# Reading a nanobody interface, one mutation at a time

The starting design is a nanobody modelled against a DUF4440 domain-containing protein from Gammaproteobacteria. Its CDR2 loop lies across a largely hydrophobic stretch of the target, CDR1 meets a helix, and CDR3 makes limited contact. Every structure and outcome here is a computed prediction, and none has been measured in the laboratory.

Target sequence: MTTPDAVHEVHVLHDMLEDWFNGRVPAEALGSLLERFSDDFHMVGIRGIRLNKAALSMFFTGAHGSRPGLRIGIDALTLVAPTHDGLVVRYREIHDGMGAASAREALAIFMRTEEGALRWLALQETPAEV

Starting nanobody: EVQLVESGGGVVQPGRSLRLSCAASGFILLFNNMHWVRQAPGKGLEWIGNIMLLFPPLYNPSLKSLVTISRDDSTNTLYLQMNSLRAEDTAIYYCARRNRNIKNFYEIDPKLYSWGKGTLVTVSS

A model of the two together, with the target as the first chain:
Amino acid sequence: MTTPDAVHEVHVLHDMLEDWFNGRVPAEALGSLLERFSDDFHMVGIRGIRLNKAALSMFFTGAHGSRPGLRIGIDALTLVAPTHDGLVVRYREIHDGMGAASAREALAIFMRTEEGALRWLALQETPAEV
Amino acid sequence: EVQLVESGGGVVQPGRSLRLSCAASGFILLFNNMHWVRQAPGKGLEWIGNIMLLFPPLYNPSLKSLVTISRDDSTNTLYLQMNSLRAEDTAIYYCARRNRNIKNFYEIDPKLYSWGKGTLVTVSS
């Protein structure tokens, strides 16, 4: 699998997240959302808080339908490097539709399953100017 | 089991600042959608803003420049900082947790929240 599949995965996840935070899908969709993440997934969000996959699951549960009108845009998606088992990408994530727009810069690490599917392994987010 | 206890209210002069606290127990504040809401005498509920883990705080546009919501995860405490207080800011201030699921994905009904008892702020010269 190549850089185009990582571009696709970044967009697919954020479309799913937009639907989730708007409440356009039922709470039962949580499993489909979480299966995109490695069991070893960790992230640091824009507030500097570290989350593993279990903590992310708790966050998603509490955030279902919490942002009606939210739009999530992705731009500046760039391959940083391939890795032995995946790849590293950078992108800019823009939120609007709920008041003032906000943005974050993201560095994401993917790994591949034995079947070749991409899983989110790590994510670092930093607040950015819109 | 879920409890929210607001404190820090009182009488304050116009132009001053005040920080309200909301001590939470029975749940982990960090993973929850937490809100501040106020009710002035003779008025309905007015939403102030909310805070969630992976989002910046969101504020009522009419109050955005006057308020800041924050939290201390080590003490499970939510805060509301209010600046340049005016007589019209006199109200009972509540913290509230949005309950996860009541079959409405998009509902602003107060019944979808767990509420504290409130703390009174009186802005008076």

Residues are numbered sequentially along each chain, not by an antibody scheme. All mutations are in the binder, and each mutant is built on and compared with the current lead, initially the starting design.

## 1. L53D

L53 in CDR2 rests against target I49, L51 and F59. Is L53D beneficial, detrimental or neutral?

Result: Strongly detrimental, by prediction. The model cannot place the mutant reliably. A likely reason is that aspartate must shed water to sit among these nonpolar side chains, which offer its charge nothing in return.

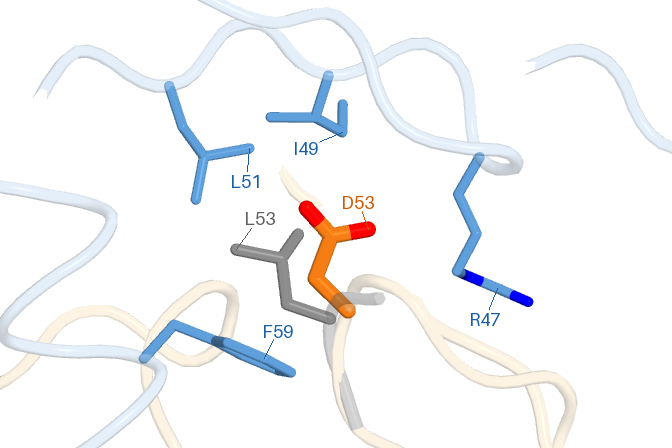
L53D, with the old side chain in gray, the new one in orange, and target R47, I49, L51 and F59 in blue. Each close-up shows one of several predicted models, with close polar atoms joined by dashes; a bond that most other predictions lack is treated as absent in the text.

## 2. F31L

F31 in CDR1 lies on A55 and M58 of a target helix. Does binding survive F31L intact?

Result: No, predicted binding weakens greatly, and no trustworthy pose emerges. Leucine is still hydrophobic, so the ring's size or flat shape probably matters.

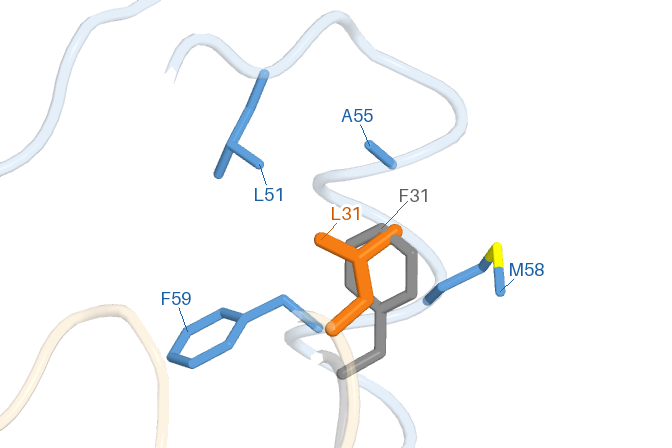
F31L beside target L51, A55, M58 and F59.

## 3. L54F

L54 in CDR2 contacts target M43, L51 and F59, while its backbone hydrogen-bonds to target R104. Briefly, what does L54F do to binding?

Result: It severely impairs predicted binding and leaves the pose uncertain. A space that fits leucine may be too tight for a rigid ring.

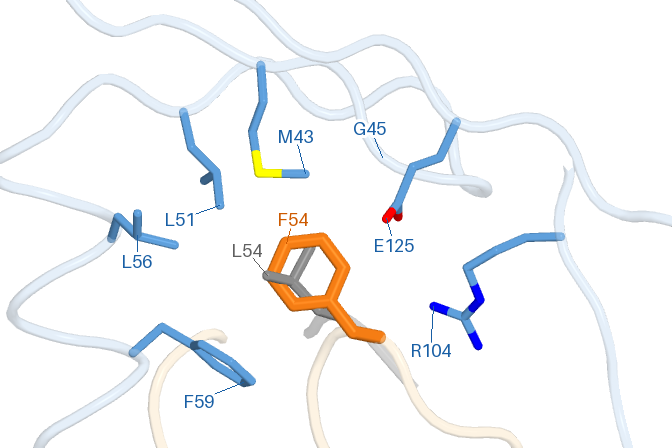
L54F among target residues including M43, L51, F59 and R104.

## 4. F105L

F105 in CDR3 has no consistent contact with the target. Would you expect F105L to improve binding or spoil it?

Result: It seems to do neither in the model, so F105 stays. The leucine grazes target S66, P68 and M98, presumably too lightly to matter.

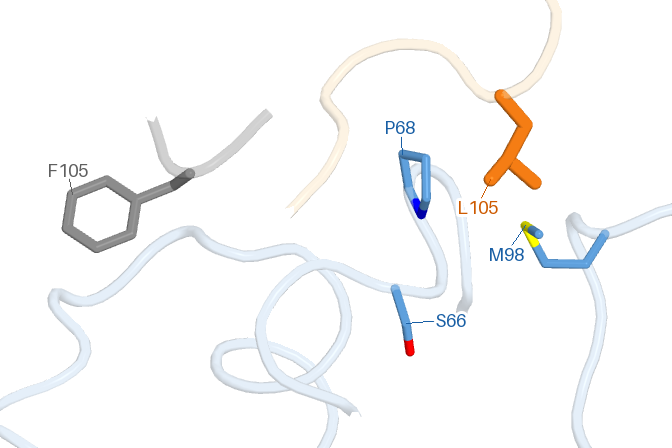
F105L near target S66, P68 and M98, with the old binder laid onto the new pose.

## 5. L58F

L58 in CDR2 leans on target R67 and M98. Relative to the current lead, is the L58F mutant a tighter or a looser binder?

Result: Predicted to be looser. There is no dependable pose to explain why, though the ring may fit poorly against these two long side chains.

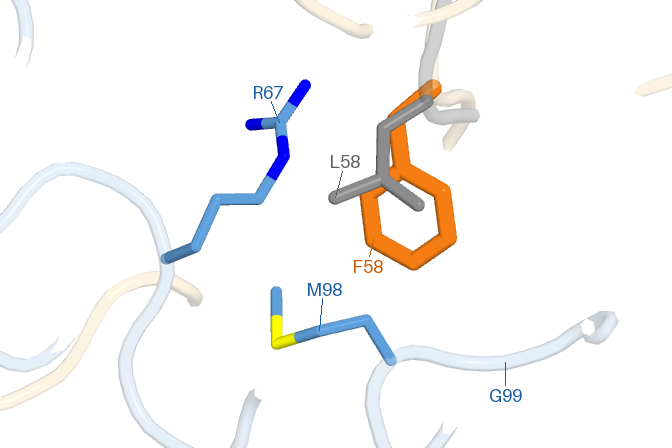
L58F beside target R67, M98 and G99.

## 6. N101P

N101 in CDR3 only brushes target A27. Which label suits N101P: beneficial, detrimental or neutral?

Result: Strongly beneficial, by prediction, and this mutant becomes the current lead. P101 sits against target G65, and binder I102 forms a backbone-to-backbone hydrogen bond with that glycine. Binder N50 gains a hydrogen bond to target R67 and binder F55 reaches target L70, while binder R100 leaves target T61. Proline restricts the backbone and may hold CDR3 in a shape that matches the target loop.

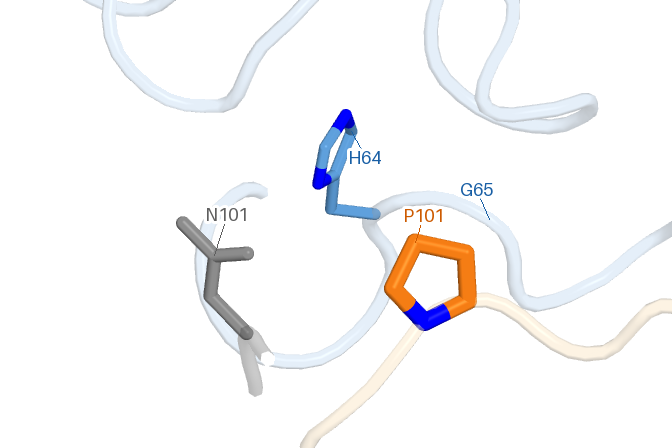
N101P near target H64 and G65, with the old binder laid onto the new pose.

## 7. M52T

In the current lead, M52 of CDR2 touches target F59 and A63. Does binding come through M52T intact?

Result: No, it is predicted to weaken. T52 and the backbone of binder P56 both hydrogen-bond to target R67, but the methionine's packing is gone. The new bonds apparently cannot repay that hydrophobic loss.

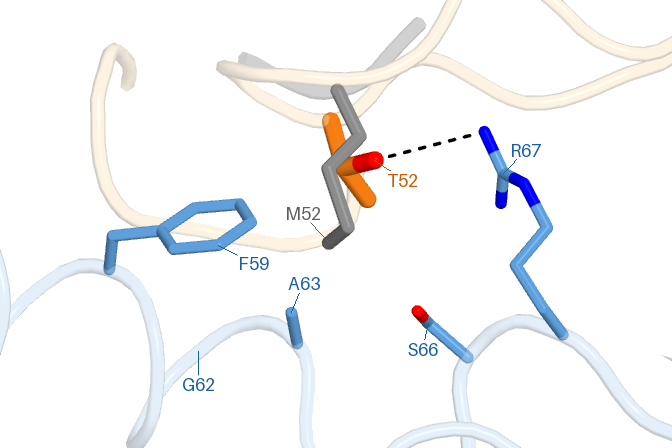
M52T with target F59, G62, A63, S66 and R67.

## 8. P101T

Binder P101 rests on target G65. In short, how does P101T affect binding?

Result: It greatly impairs computed binding. Threonine finds no lasting contact. Binder I102 loses its bond to target G65 and its contact with target P68, binder F105 leaves target M98, and binder R100 returns to target T61. These scattered changes support the idea that proline organizes the whole loop.

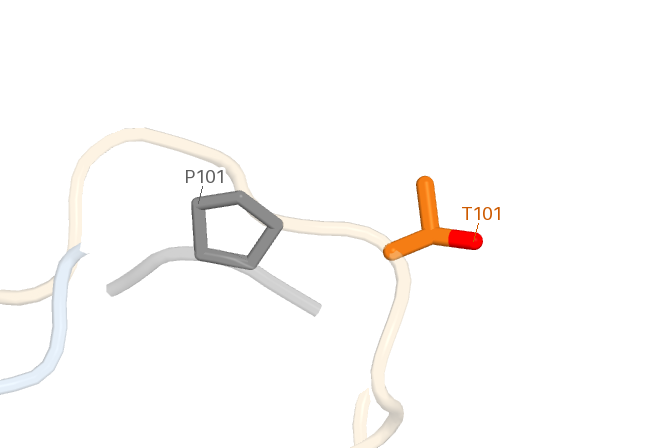
P101T, with the old binder laid onto the new pose and no target residue close enough to draw.

## 9. R100K

R100 in CDR3 now just skims target H64. Does R100K tend to improve binding or spoil it?

Result: Neither, the model suggests, and R100 is kept. Lysine makes only glancing contact with target H64 and G65. Exchanging positive residues at the rim probably changes little.

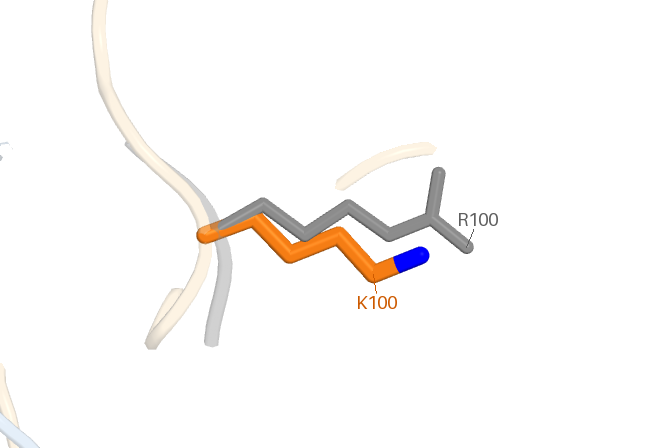
R100K, with no target residue near enough to be shown.

## 10. F31R

Binder F31 now covers target A55, M58 and F59. Does the F31R mutant bind more tightly or more loosely than the current lead?

Result: Far more loosely, by prediction. Arginine merely brushes target I49, R50, L51 and A55. Binder L30 gains contact with target I49, and binder N33 hydrogen-bonds to target S66 and the G62 backbone, but binder P101 and I102 lose their hold on target G65 and P68. A charge on this nonpolar patch seems to disturb the interface well beyond CDR1.

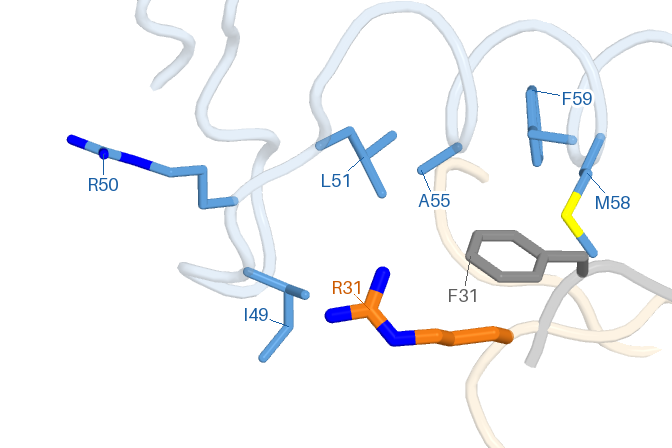
F31R with target I49, R50, L51, A55, M58 and F59.

## 11. F31V

The same binder ring, lying on target A55, M58 and F59, is replaced by valine. Is F31V beneficial, detrimental or neutral?

Result: Highly detrimental in the model. Valine reaches only target M58, and binder N50 loses its bond to target R67. With leucine and arginine also faring badly, the helix appears to favor a broad aromatic face.

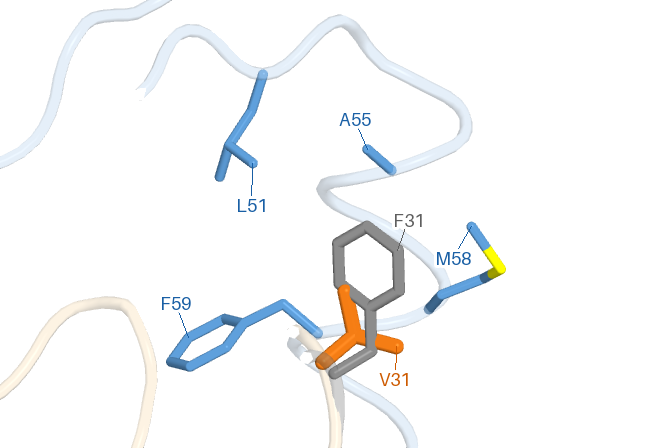
F31V beside target L51, A55, M58 and F59.

## 12. F105S

In the current lead, binder F105 lies against target P68 and M98. Is binding preserved with F105S?

Result: No, predicted binding drops sharply. Serine scarcely reaches target M98, and the bond from binder N50 to target R67 disappears, although binder P101 picks up target H64. Serine is probably too small and polar for this patch. The neutral F105L mutation kept a hydrophobic side chain and was made before this position was engaged, so either difference could explain the contrast.

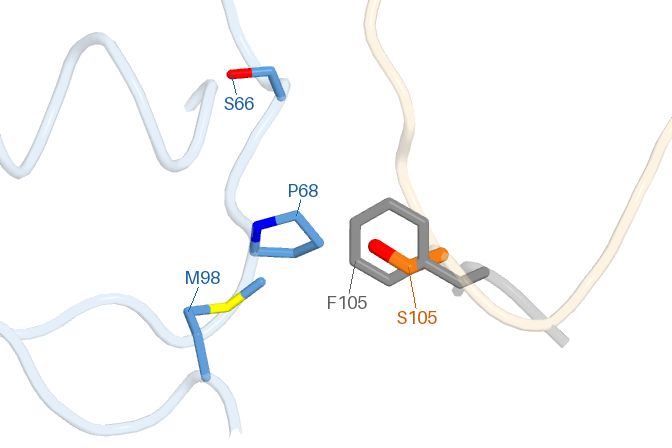
F105S near target S66, P68 and M98.

## 13. L58E

Binder L58 still contacts target R67 and M98. Briefly, what is the effect of L58E?

Result: It impairs modelled binding. Glutamate keeps both contacts and adds a salt bridge to target R67, but binder N50 loses its bond to that arginine and binder F55 leaves target L70. The salt bridge may not cover the cost of dehydrating a charge and unsettling its neighbors.

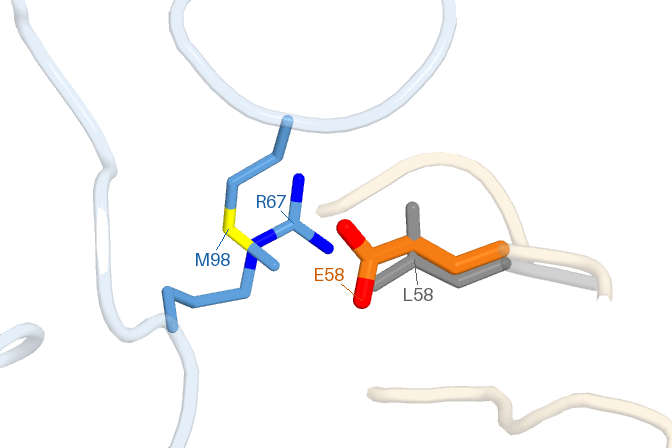
L58E beside target R67 and M98.

## 14. R98Q

R98 in the binder's CDR3 makes no persistent target contact. Would R98Q tend to help binding or harm it?

Result: It is predicted to help, and R98Q joins N101P in the current lead. Q98 hydrogen-bonds to the backbone of target G65, while binder N33 and P101 gain contact with target S66 and H64, respectively. Binder N50, F55 and F105 lose their respective contacts with target R67, L70 and P68. A shorter, neutral amide plausibly suits the target backbone well enough to outweigh those losses.

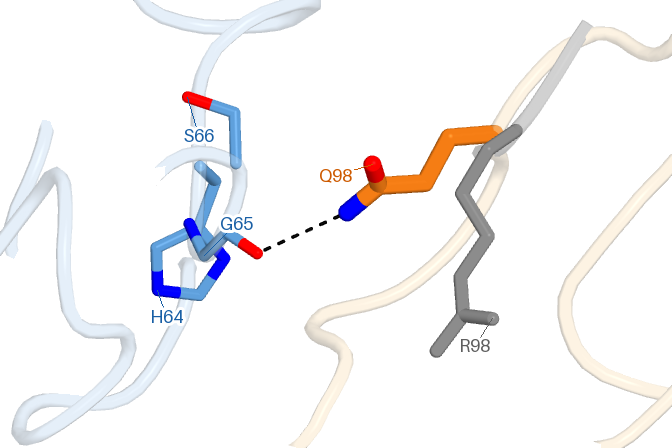
R98Q near target H64, G65 and S66.

## 15. M52L

Binder M52 now nestles against target F59, A63 and R67. Compared with the current lead, is the M52L mutant tighter or looser?

Result: Predicted to be tighter, so M52L is carried forward. Leucine keeps the same partners, binder N33 hydrogen-bonds to target R67, and binder F55 and F105 regain target L70 and P68. Unlike threonine, leucine preserves the hydrophobic packing, and it may give up less flexibility on binding than methionine.

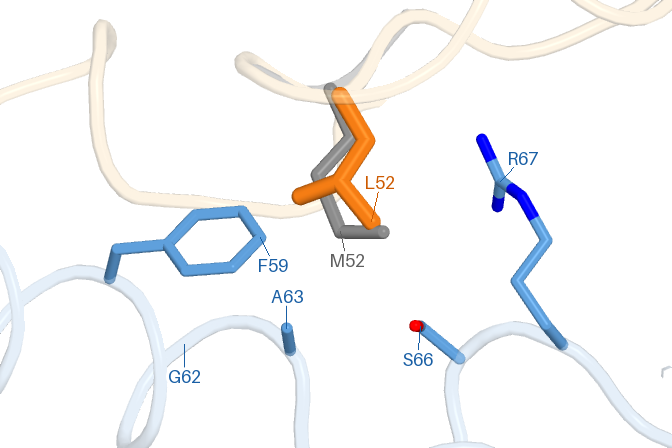
M52L with target F59, G62, A63, S66 and R67.

## 16. P56D

P56 in CDR2 touches target I46. Would you call P56D beneficial, detrimental or neutral?

Result: Neutral in the prediction, and P56 stays. Aspartate trades that contact for a salt bridge with target R47, apparently an even exchange.

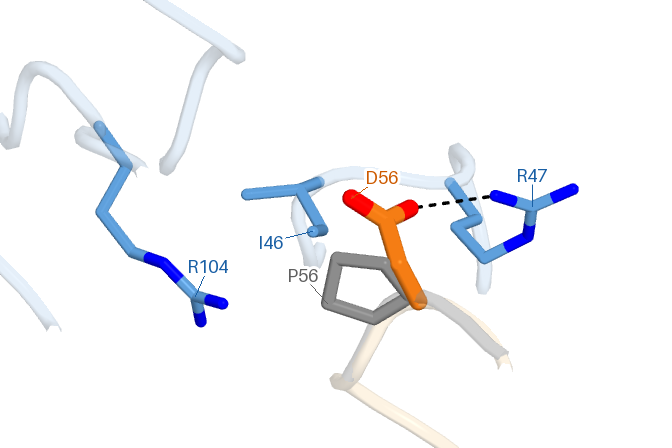
P56D near target I46, R47 and R104.

## 17. N50Y

In the current lead, N50 of CDR2 again hydrogen-bonds to target R67. Does binding survive N50Y intact?

Result: No, computed binding weakens. Tyrosine lies against target R67 and hydrogen-bonds to it and to the backbone of target S66, while binder W47 gains target M98. However, binder N33 and L52 both lose contact with target R67. The large ring may displace interactions worth more than those it adds.

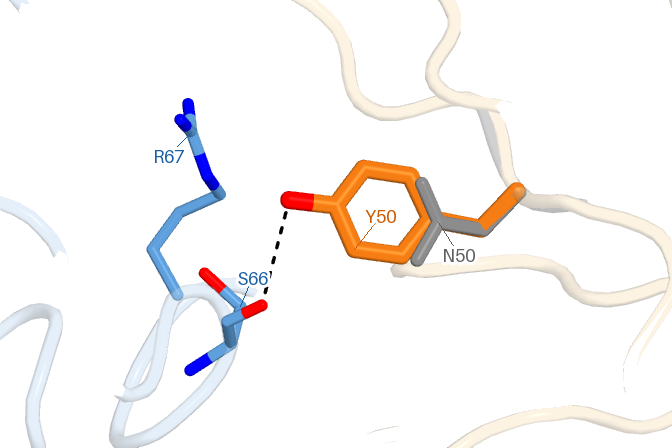
N50Y beside target S66 and R67.

## What this target wants

The best design of the series is M52L/R98Q/N101P. It is predicted to bind far better than the starting design, and its interface is modelled with confidence.

Final nanobody: EVQLVESGGGVVQPGRSLRLSCAASGFILLFNNMHWVRQAPGKGLEWIGNILLLFPPLYNPSLKSLVTISRDDSTNTLYLQMNSLRAEDTAIYYCARQNRPIKNFYEIDPKLYSWGKGTLVTVSS

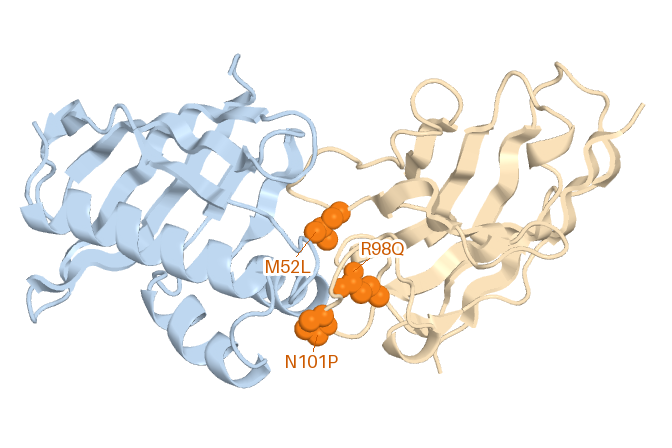
The final complex, with the target in pale blue, the binder in pale orange and the M52L/R98Q/N101P side chains as orange spheres.

The predictions favor a hydrophobic center around target F59, built from an aromatic ring at binder position 31 and leucines at 52, 53 and 54. Binder F55 also contacts this center, though it is never varied. Nearby, binder L58 covers target R67 and M98, and a large hydrophobic residue at binder position 105 suits target P68 and M98.

Around target G65, they favor proline at binder position 101, which appears to position the I102 backbone for hydrogen bonding, and glutamine at binder position 98. The small amides of binder N33 and N50 supply hydrogen bonds to target R67. Binder position 56 tolerates aspartate, and 100 tolerates lysine.

In the binder, the predictions argue against charge at 31, 53 or 58, smaller aliphatic side chains at 31, rings at 50, 54 or 58, and small polar residues at 52, 101 or 105. They favor an added hydrogen bond most when it comes from a position that has no packing of its own to give up.